# Designing a nanobody against a PRD domain-containing protein

The target is a PRD domain-containing protein from Erysipelotrichales, possibly just one domain of it: FITLHIHSAISVNKVGQSMEVMRVIREFFKKLQADLNIRIDANSLSYIRLMNHIKFLLLRLNNNEELQMDITEFTKEKFPFAYEQARVLCEQLSHVLRKDLPDSELGYLALHMERILSSTSIS

The starting binder is a nanobody (VHH): QVQLVESGGGLVQAEGSLRLSCLVSGDFSSAYAMGWYRQAPGKQREFVARIFRSDSTNYADSVRGRFTISKDNSKKTLYLQMGSLQPEDTAVYYCRLDWRNAYWGQGTQVTVSS

In silico complex, binder last:
Amino acid sequence: FITLHIHSAISVNKVGQSMEVMRVIREFFKKLQADLNIRIDANSLSYIRLMNHIKFLLLRLNNNEELQMDITEFTKEKFPFAYEQARVLCEQLSHVLRKDLPDSELGYLALHMERILSSTSIS
Amino acid sequence: QVQLVESGGGLVQAEGSLRLSCLVSGDFSSAYAMGWYRQAPGKQREFVARIFRSDSTNYADSVRGRFTISKDNSKKTLYLQMGSLQPEDTAVYYCRLDWRNAYWGQGTQVTVSS
Repeated sequence: FITLHIHSAISVNKVGQSMEVMRVIREFFKKLQADLNIRIDANSLSYIRLMNHIKFLLLRLNNNEELQMDITEFTKEKFPFAYEQARVLCEQLSHVLRKDLPDSELGYLALHMERILSSTSIS
Repeated sequence: QVQLVESGGGLVQAEGSLRLSCLVSGDFSSAYAMGWYRQAPGKQREFVARIFRSDSTNYADSVRGRFTISKDNSKKTLYLQMGSLQPEDTAVYYCRLDWRNAYWGQGTQVTVSS
């Protein structure tokens, strides 16, 4: 009984956290599409890659691990608009997760953001 | 290539108004966002206002309600209407266009005297 309750609480907590992250991402891209007057396909390879990256980001945070390479300054210089959008998403994720994301995560989110933006069409 | 030329700066008394213009040569309509930044002597360049492709806007708190950003796609021109100007608004104002890269103009001086 105690074991079942612990497993249920862990499962519900992980499901609840994933649902909140998905809501943040969905709302972020809804606003981005509106602001830029573009369509972003959630079935696209670039979007799926972002979602997979965020999944592993959550695992790294849970294990207190950080990425070995920090590409944040590179992406800020080369893709300044994508970088700024990633910064906004990163802040929104930090609020939901109640954790500061390591700076290295921003660089990779910016790279994924650039890939999504470069593959979009004007709606 | 994209070139940006600002104009409309000058000397104005406090509580006065100015309208800045930024003429964009090259591709205007594909930009994700356009904006104005300013740099006062001895300070870092700071954000003033941004307009997105959809015409939605952002403003720095220090200028909200006093400044209005707009654009005219047919004239390839970005505008900043500045009202209720104060000496603290004195700066070089830069036009910025956001695409995959960022493009900057050369700047136009705005000086607000008391």

The target's site includes a stretch from A34 to I38, another from E77 to F81, and E114, L117, S118 and I122. It mixes hydrophobic side chains, such as L36 and F81, with the acidic D35 and E114. Numbering is sequential along each chain, with no antibody scheme applied.

In the binder's CDR1, Y32 rests against the target's L36 and F81. CDR2 residues F52, R53, S54 and S56 gather around the target's A34 to L36. In CDR3, D98 and A102 meet the target's F81 and P80 respectively, and R100 forms a salt bridge with its E114.

Every structure and shift in binding here is computed, not measured. Each variant changes the binder and is compared with the reference, the best design so far.

1. How would you describe the impact of Y32->L with W99->T on binding? Result: positive, the prediction says. L32 keeps tyrosine's contact with the target's F81 but gives up L36 and a hydrogen bond to the L117 backbone. T99, like the tryptophan, only grazes F81. Elsewhere, the binder's R100 gains the target's S118, while its F52 leaves F81. These contacts don't readily explain the gain, and neither change can take sole credit. Both go into the new reference.

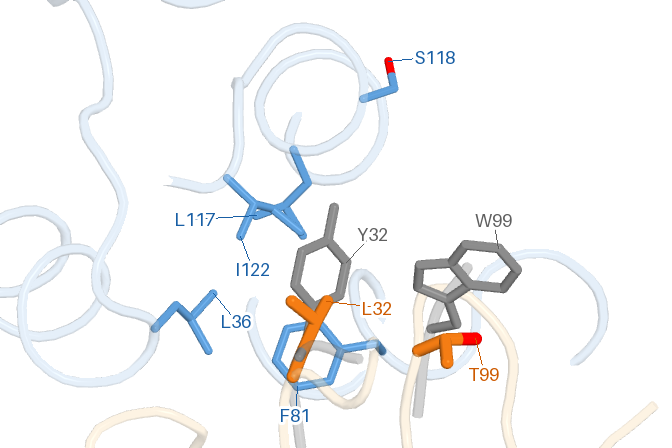
Y32->L and W99->T near the target's L36, F81 and L117, with old side chains in gray, new ones in orange and target residues in blue. These views use one predicted model apiece and draw its polar contacts as dashes; the text follows the consensus of the predictions, so the two can differ.

2. Is F52->Y beneficial, detrimental or neutral? Result: neutral, as modelled. Either ring lies against the target's D35, so the added hydroxyl seems to offer little. Small shifts elsewhere may cancel: the binder's R100 gains a hydrogen bond to the target's S118, while its R50 comes near the target's like-charged R87. The reference keeps F52.

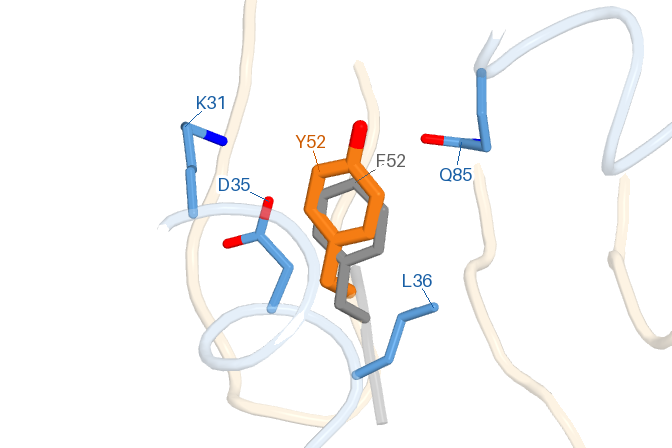
F52->Y beside the target's D35 and L36.

3. Are S56->W, T99->H and R100->H together enhancing, neutral or detrimental for affinity? Result: strongly detrimental in the prediction. No reliable binding arrangement emerges. Tryptophan replaces the small hydroxyl that hydrogen-bonded to the target's D35, and a shorter, mostly uncharged histidine is a poor substitute for the arginine paired with its E114. Either could matter, as could H99. All are dropped.

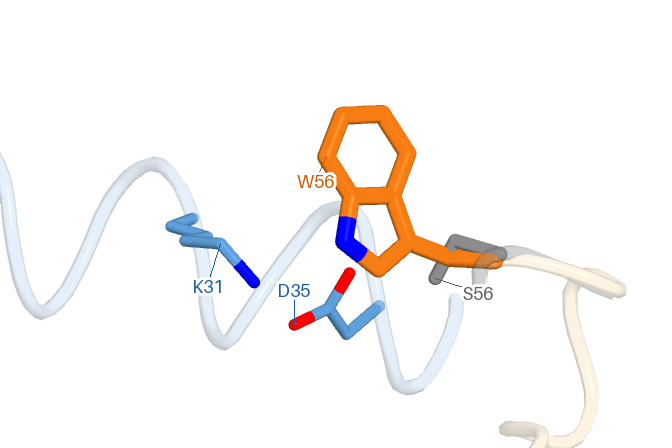
S56->W near the target's K31 and D35, overlaid on the reference pose.

4. Does T99->S weaken or strengthen binding? Result: it weakens predicted binding. Both side chains only brush the target's F81, so the contacts don't account for the loss. Threonine's extra methyl group might help shape CDR3, but that is a guess. T99 stays.

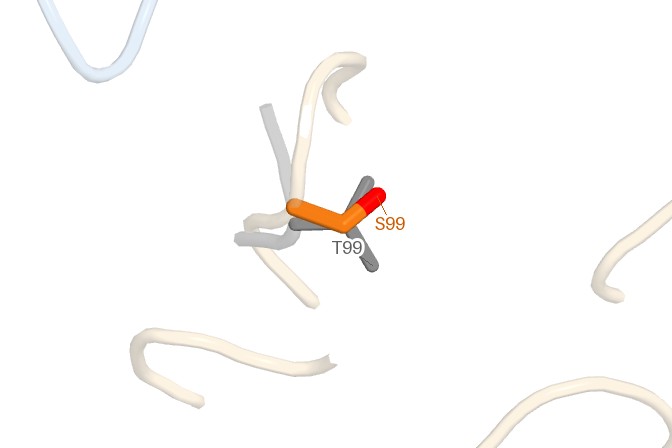
T99->S, with no target residue close enough to be drawn.

5. What impact do L32->Y, T99->W and N101->D have on binding? Result: negative, by the computation. This is the starting design with an aspartate at 101. Y32 regains the target's L36, and W99 remains at the fringe of F81. D101 loses asparagine's faint touch on the target's K78 and P80, and finds no steady partner in the lysine despite their opposite charges. Undoing the earlier gain may be explanation enough. The reference stands.

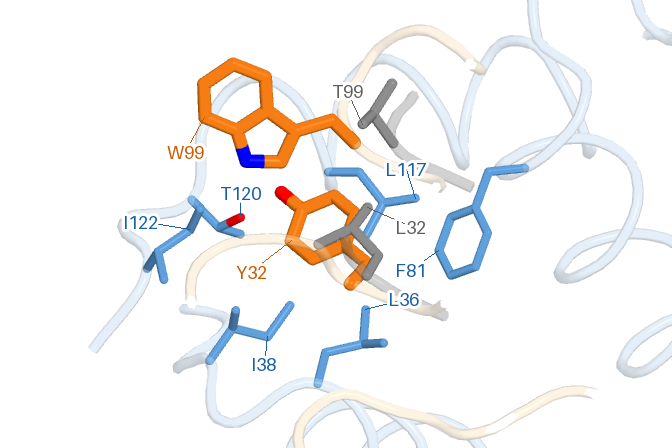
L32->Y and T99->W with the target's L36, F81 and L117.

6. Which label fits L32->M with S56->L: beneficial, detrimental or neutral? Result: predicted to be highly detrimental. The model cannot place this binder with confidence. Methionine preserves the hydrophobic character of the leucine that met the target's F81, whereas L56 cannot hydrogen-bond to its D35. That makes position 56 the likelier culprit, though neither change is tested alone. Neither is kept.

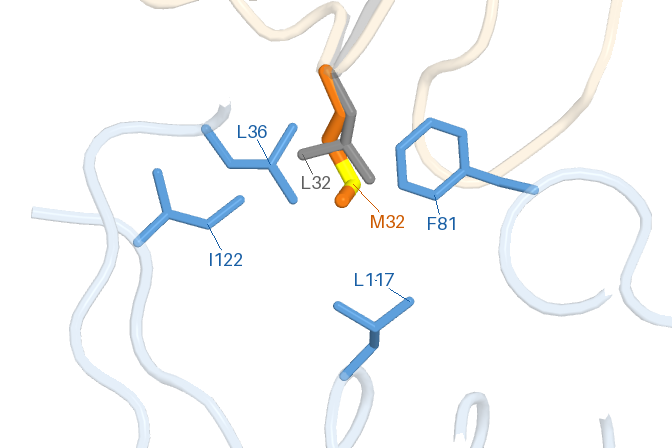
L32->M near the target's L36 and F81, overlaid on the reference pose.

7. How would you classify the effect of R50->Y with R100->N on affinity? Result: sharply detrimental, as computed. There is no trustworthy bound structure to inspect. In the reference, R50 in CDR2 forms a salt bridge with the target's E84, and R100 with its E114. Removing both positive charges plausibly costs the binder its hold on these acids. The arginines stay.

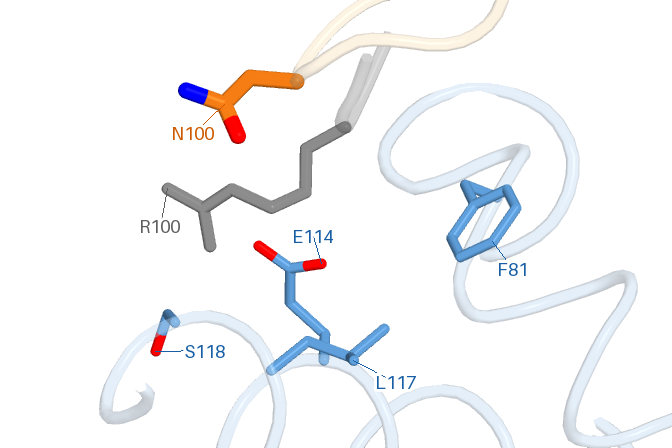
R100->N near the target's E114, L117 and S118, overlaid on the reference pose.

8. Do L32->Y and F52->Y together weaken or strengthen binding? Result: they are predicted to weaken it. Y32 spreads across the target's L36, F81 and I122, where leucine met just F81, and Y52 stays against D35. Since F52->Y alone was neutral, suspicion falls on Y32: touching more of the target need not mean fitting it better. The reference is unchanged.

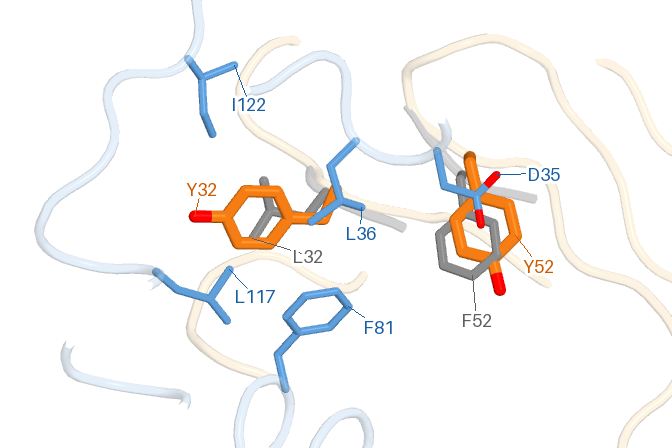
L32->Y and F52->Y with the target's D35, L36, F81 and I122.

9. How would you describe the impact of F52->L? Result: very negative, according to the model. The binder no longer settles into a convincing pose. Phenylalanine and tyrosine both lie against the target's D35, so this position appears to need a broad, flat ring that branched leucine cannot mimic. F52 is retained.

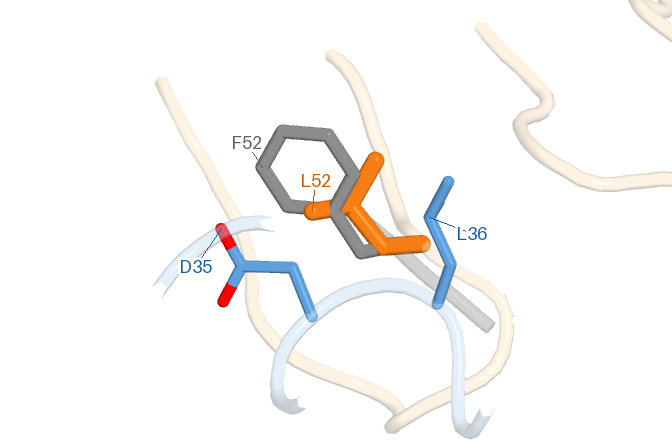
F52->L beside the target's D35 and L36.

10. Choose one label for D98->L, R100->S and N101->Q together: beneficial, detrimental or neutral. Result: detrimental, by a wide predicted margin. The binding mode becomes uncertain. D98 had rested on the target's F81, R100 had paired with E114, and N101 had skimmed K78 and P80. Losing the arginine is again a plausible cause, but the other changes could also disturb CDR3. None is carried forward.

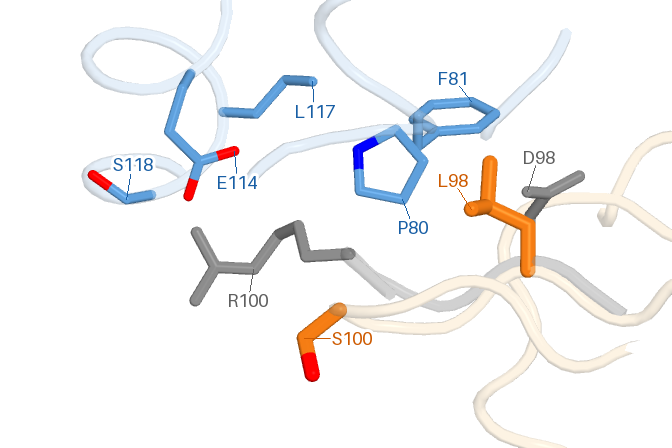
R100->S and D98->L near the target's P80, F81 and E114, overlaid on the reference pose.

11. Is L32->R enhancing, neutral or detrimental for affinity? Result: enhancing, in the prediction. R32 keeps the target's F81, adds L117 and forms a salt bridge with E114. Arginine seems well matched to this mixed patch, with a long stem for the hydrophobic residues and a charged tip for the acid. The binder's F52 also regains F81, and its R100 trades the target's S118 for F79. This variant becomes the reference.

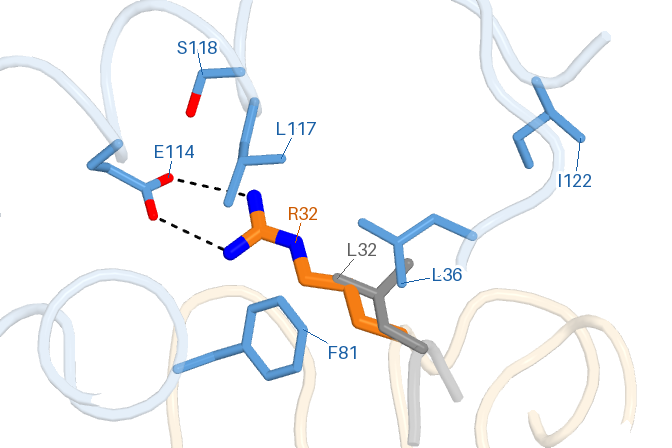
L32->R among the target's F81, E114 and L117.

12. With R32 in place, does F52->Y weaken or strengthen binding? Result: neither; predicted binding holds about steady. Both rings contact the target's D35 and F81, again suggesting that the ring matters and the hydroxyl does not. The reference keeps phenylalanine.

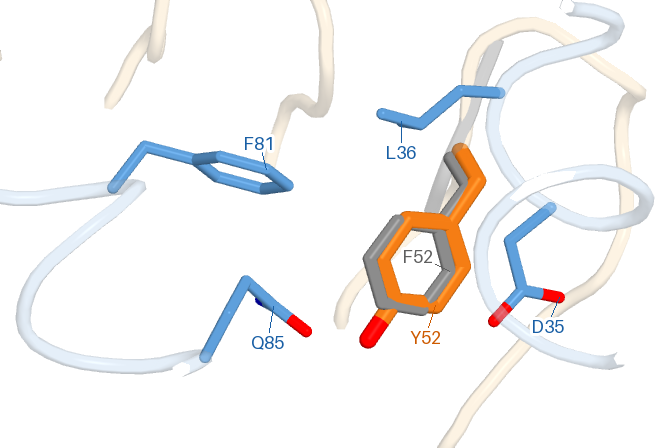
F52->Y with the target's D35, L36 and F81.

13. What is the impact of R53->W with S54->F on binding? Result: heavily negative, as modelled. No dependable complex is found. R53 had hydrogen-bonded to the backbone of the target's L36 and leaned on L36 and I122, while S54 had bonded to the backbone at A34 and D35. Such a close approach probably leaves little room for bulky rings, though the blame can't be divided. Both are discarded.

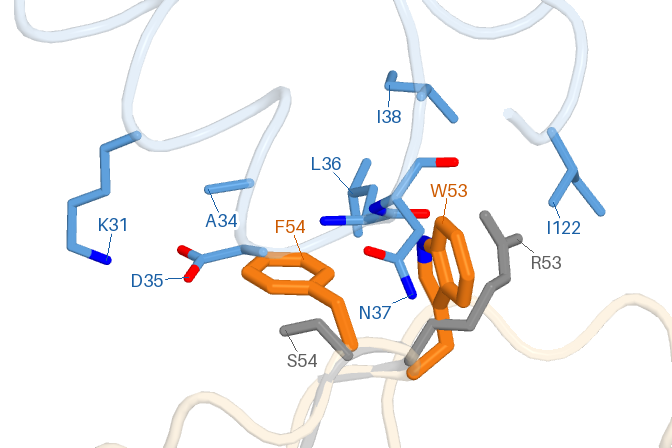
R53->W and S54->F near the target's A34, D35, L36 and I122, overlaid on the reference pose.

14. Are S54->G, T99->Y and N101->L together beneficial, detrimental or neutral? Result: computed to be beneficial. G54 sheds serine's side-chain contacts but keeps the backbone-to-backbone hydrogen bond with the target's D35, so the hydroxyl appears dispensable. Y99 still only grazes F81. L101 settles against the target's K78, probably along the lysine's hydrocarbon stem, and the binder's R100 gains a hydrogen bond to the K78 backbone. No single change can be credited, and all three enter the reference.

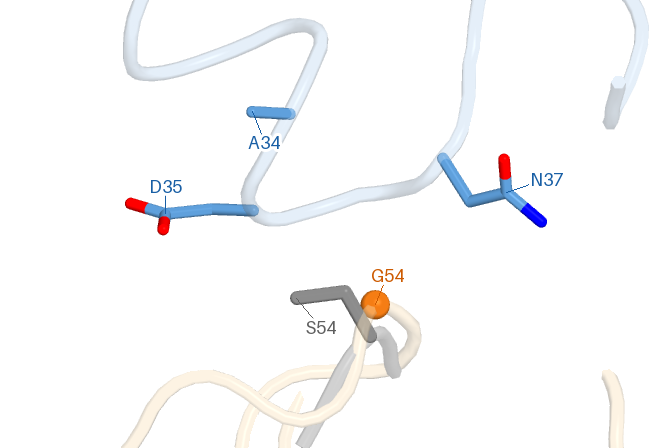
S54->G beside the target's A34, D35 and N37.

15. How would you classify the effect of R32->Y with R96->E on affinity? Result: severely detrimental, the model predicts. Y32 contacts the target's L36 and F81 but loses L117 and the E114 salt bridge. The binder's R100 now pairs with E114 and lets go of the K78 backbone. In CDR3, E96 loses arginine's light touch on the target's P80, and the charge reversal may be unwelcome at a site with several acids. Neither change is kept.

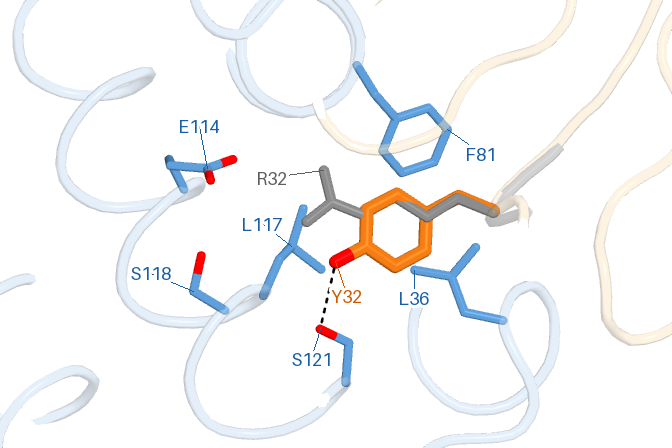
R32->Y with the target's L36, F81, E114 and L117.

16. Do R32->Y and L101->G together weaken or strengthen binding? Result: they greatly weaken predicted binding. Y32 again trades the target's L117 and E114 for L36. G101 has no side chain to lay against the target's K78 and only skims P80, while the binder's R100 loses its contacts with K78, F79 and E114. Both CDR1 and CDR3 seem to loosen their grip. The reference stands.

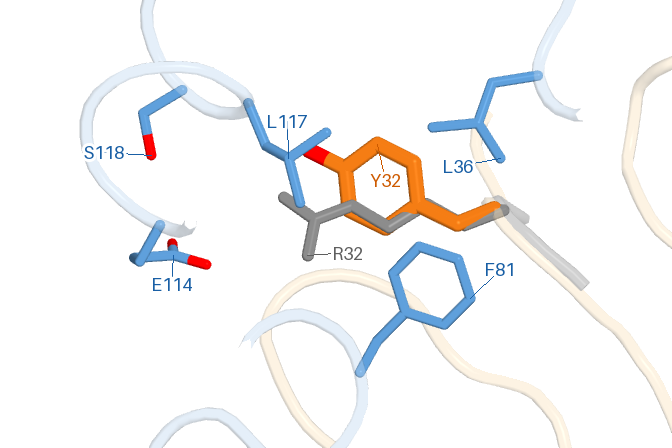
R32->Y near the target's F81, E114, L117 and S118.

The best design is variant 14, which differs from the start by Y32->R, S54->G, W99->Y and N101->L. It has a confidently modelled interface and is predicted to bind far better than the starting nanobody.

Its sequence is: QVQLVESGGGLVQAEGSLRLSCLVSGDFSSARAMGWYRQAPGKQREFVARIFRGDSTNYADSVRGRFTISKDNSKKTLYLQMGSLQPEDTAVYYCRLDYRLAYWGQGTQVTVSS

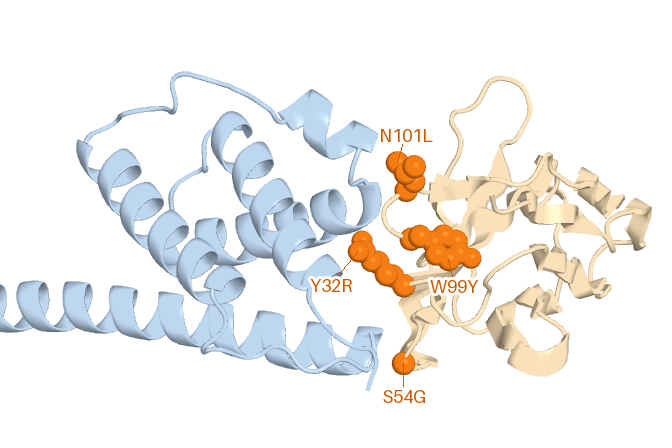
The final complex, with the target in pale blue, the binder in pale orange and side chains that differ from the start as orange spheres.

What does this target want from a binder? The predictions favor arginine at binder position 32, where it spans the target's F81 and L117 and pairs with E114. They favor an aromatic ring at 52, phenylalanine or tyrosine, against the target's D35 and F81. Both preferences rest on single changes. The binder's A33 and D98 complete the contact around F81.

The other preferences are inferred from combined changes. In CDR2, the better-scoring designs keep R50, have R53 against the target's L36 and I122, and use glycine or serine at 54 and serine at 56 to hydrogen-bond with its D35. In CDR3, the predictions favor R100 reaching the target's K78, F79 and E114, with leucine at 101 against K78. Position 99 hardly meets the target and offers no clear rule, although serine fares worse there than threonine.

The predictions argue against leucine at 52 and, less directly, against tyrosine at 32, bulky side chains at 54 or 56, and replacing the arginines at 50, 53, 96 or 100.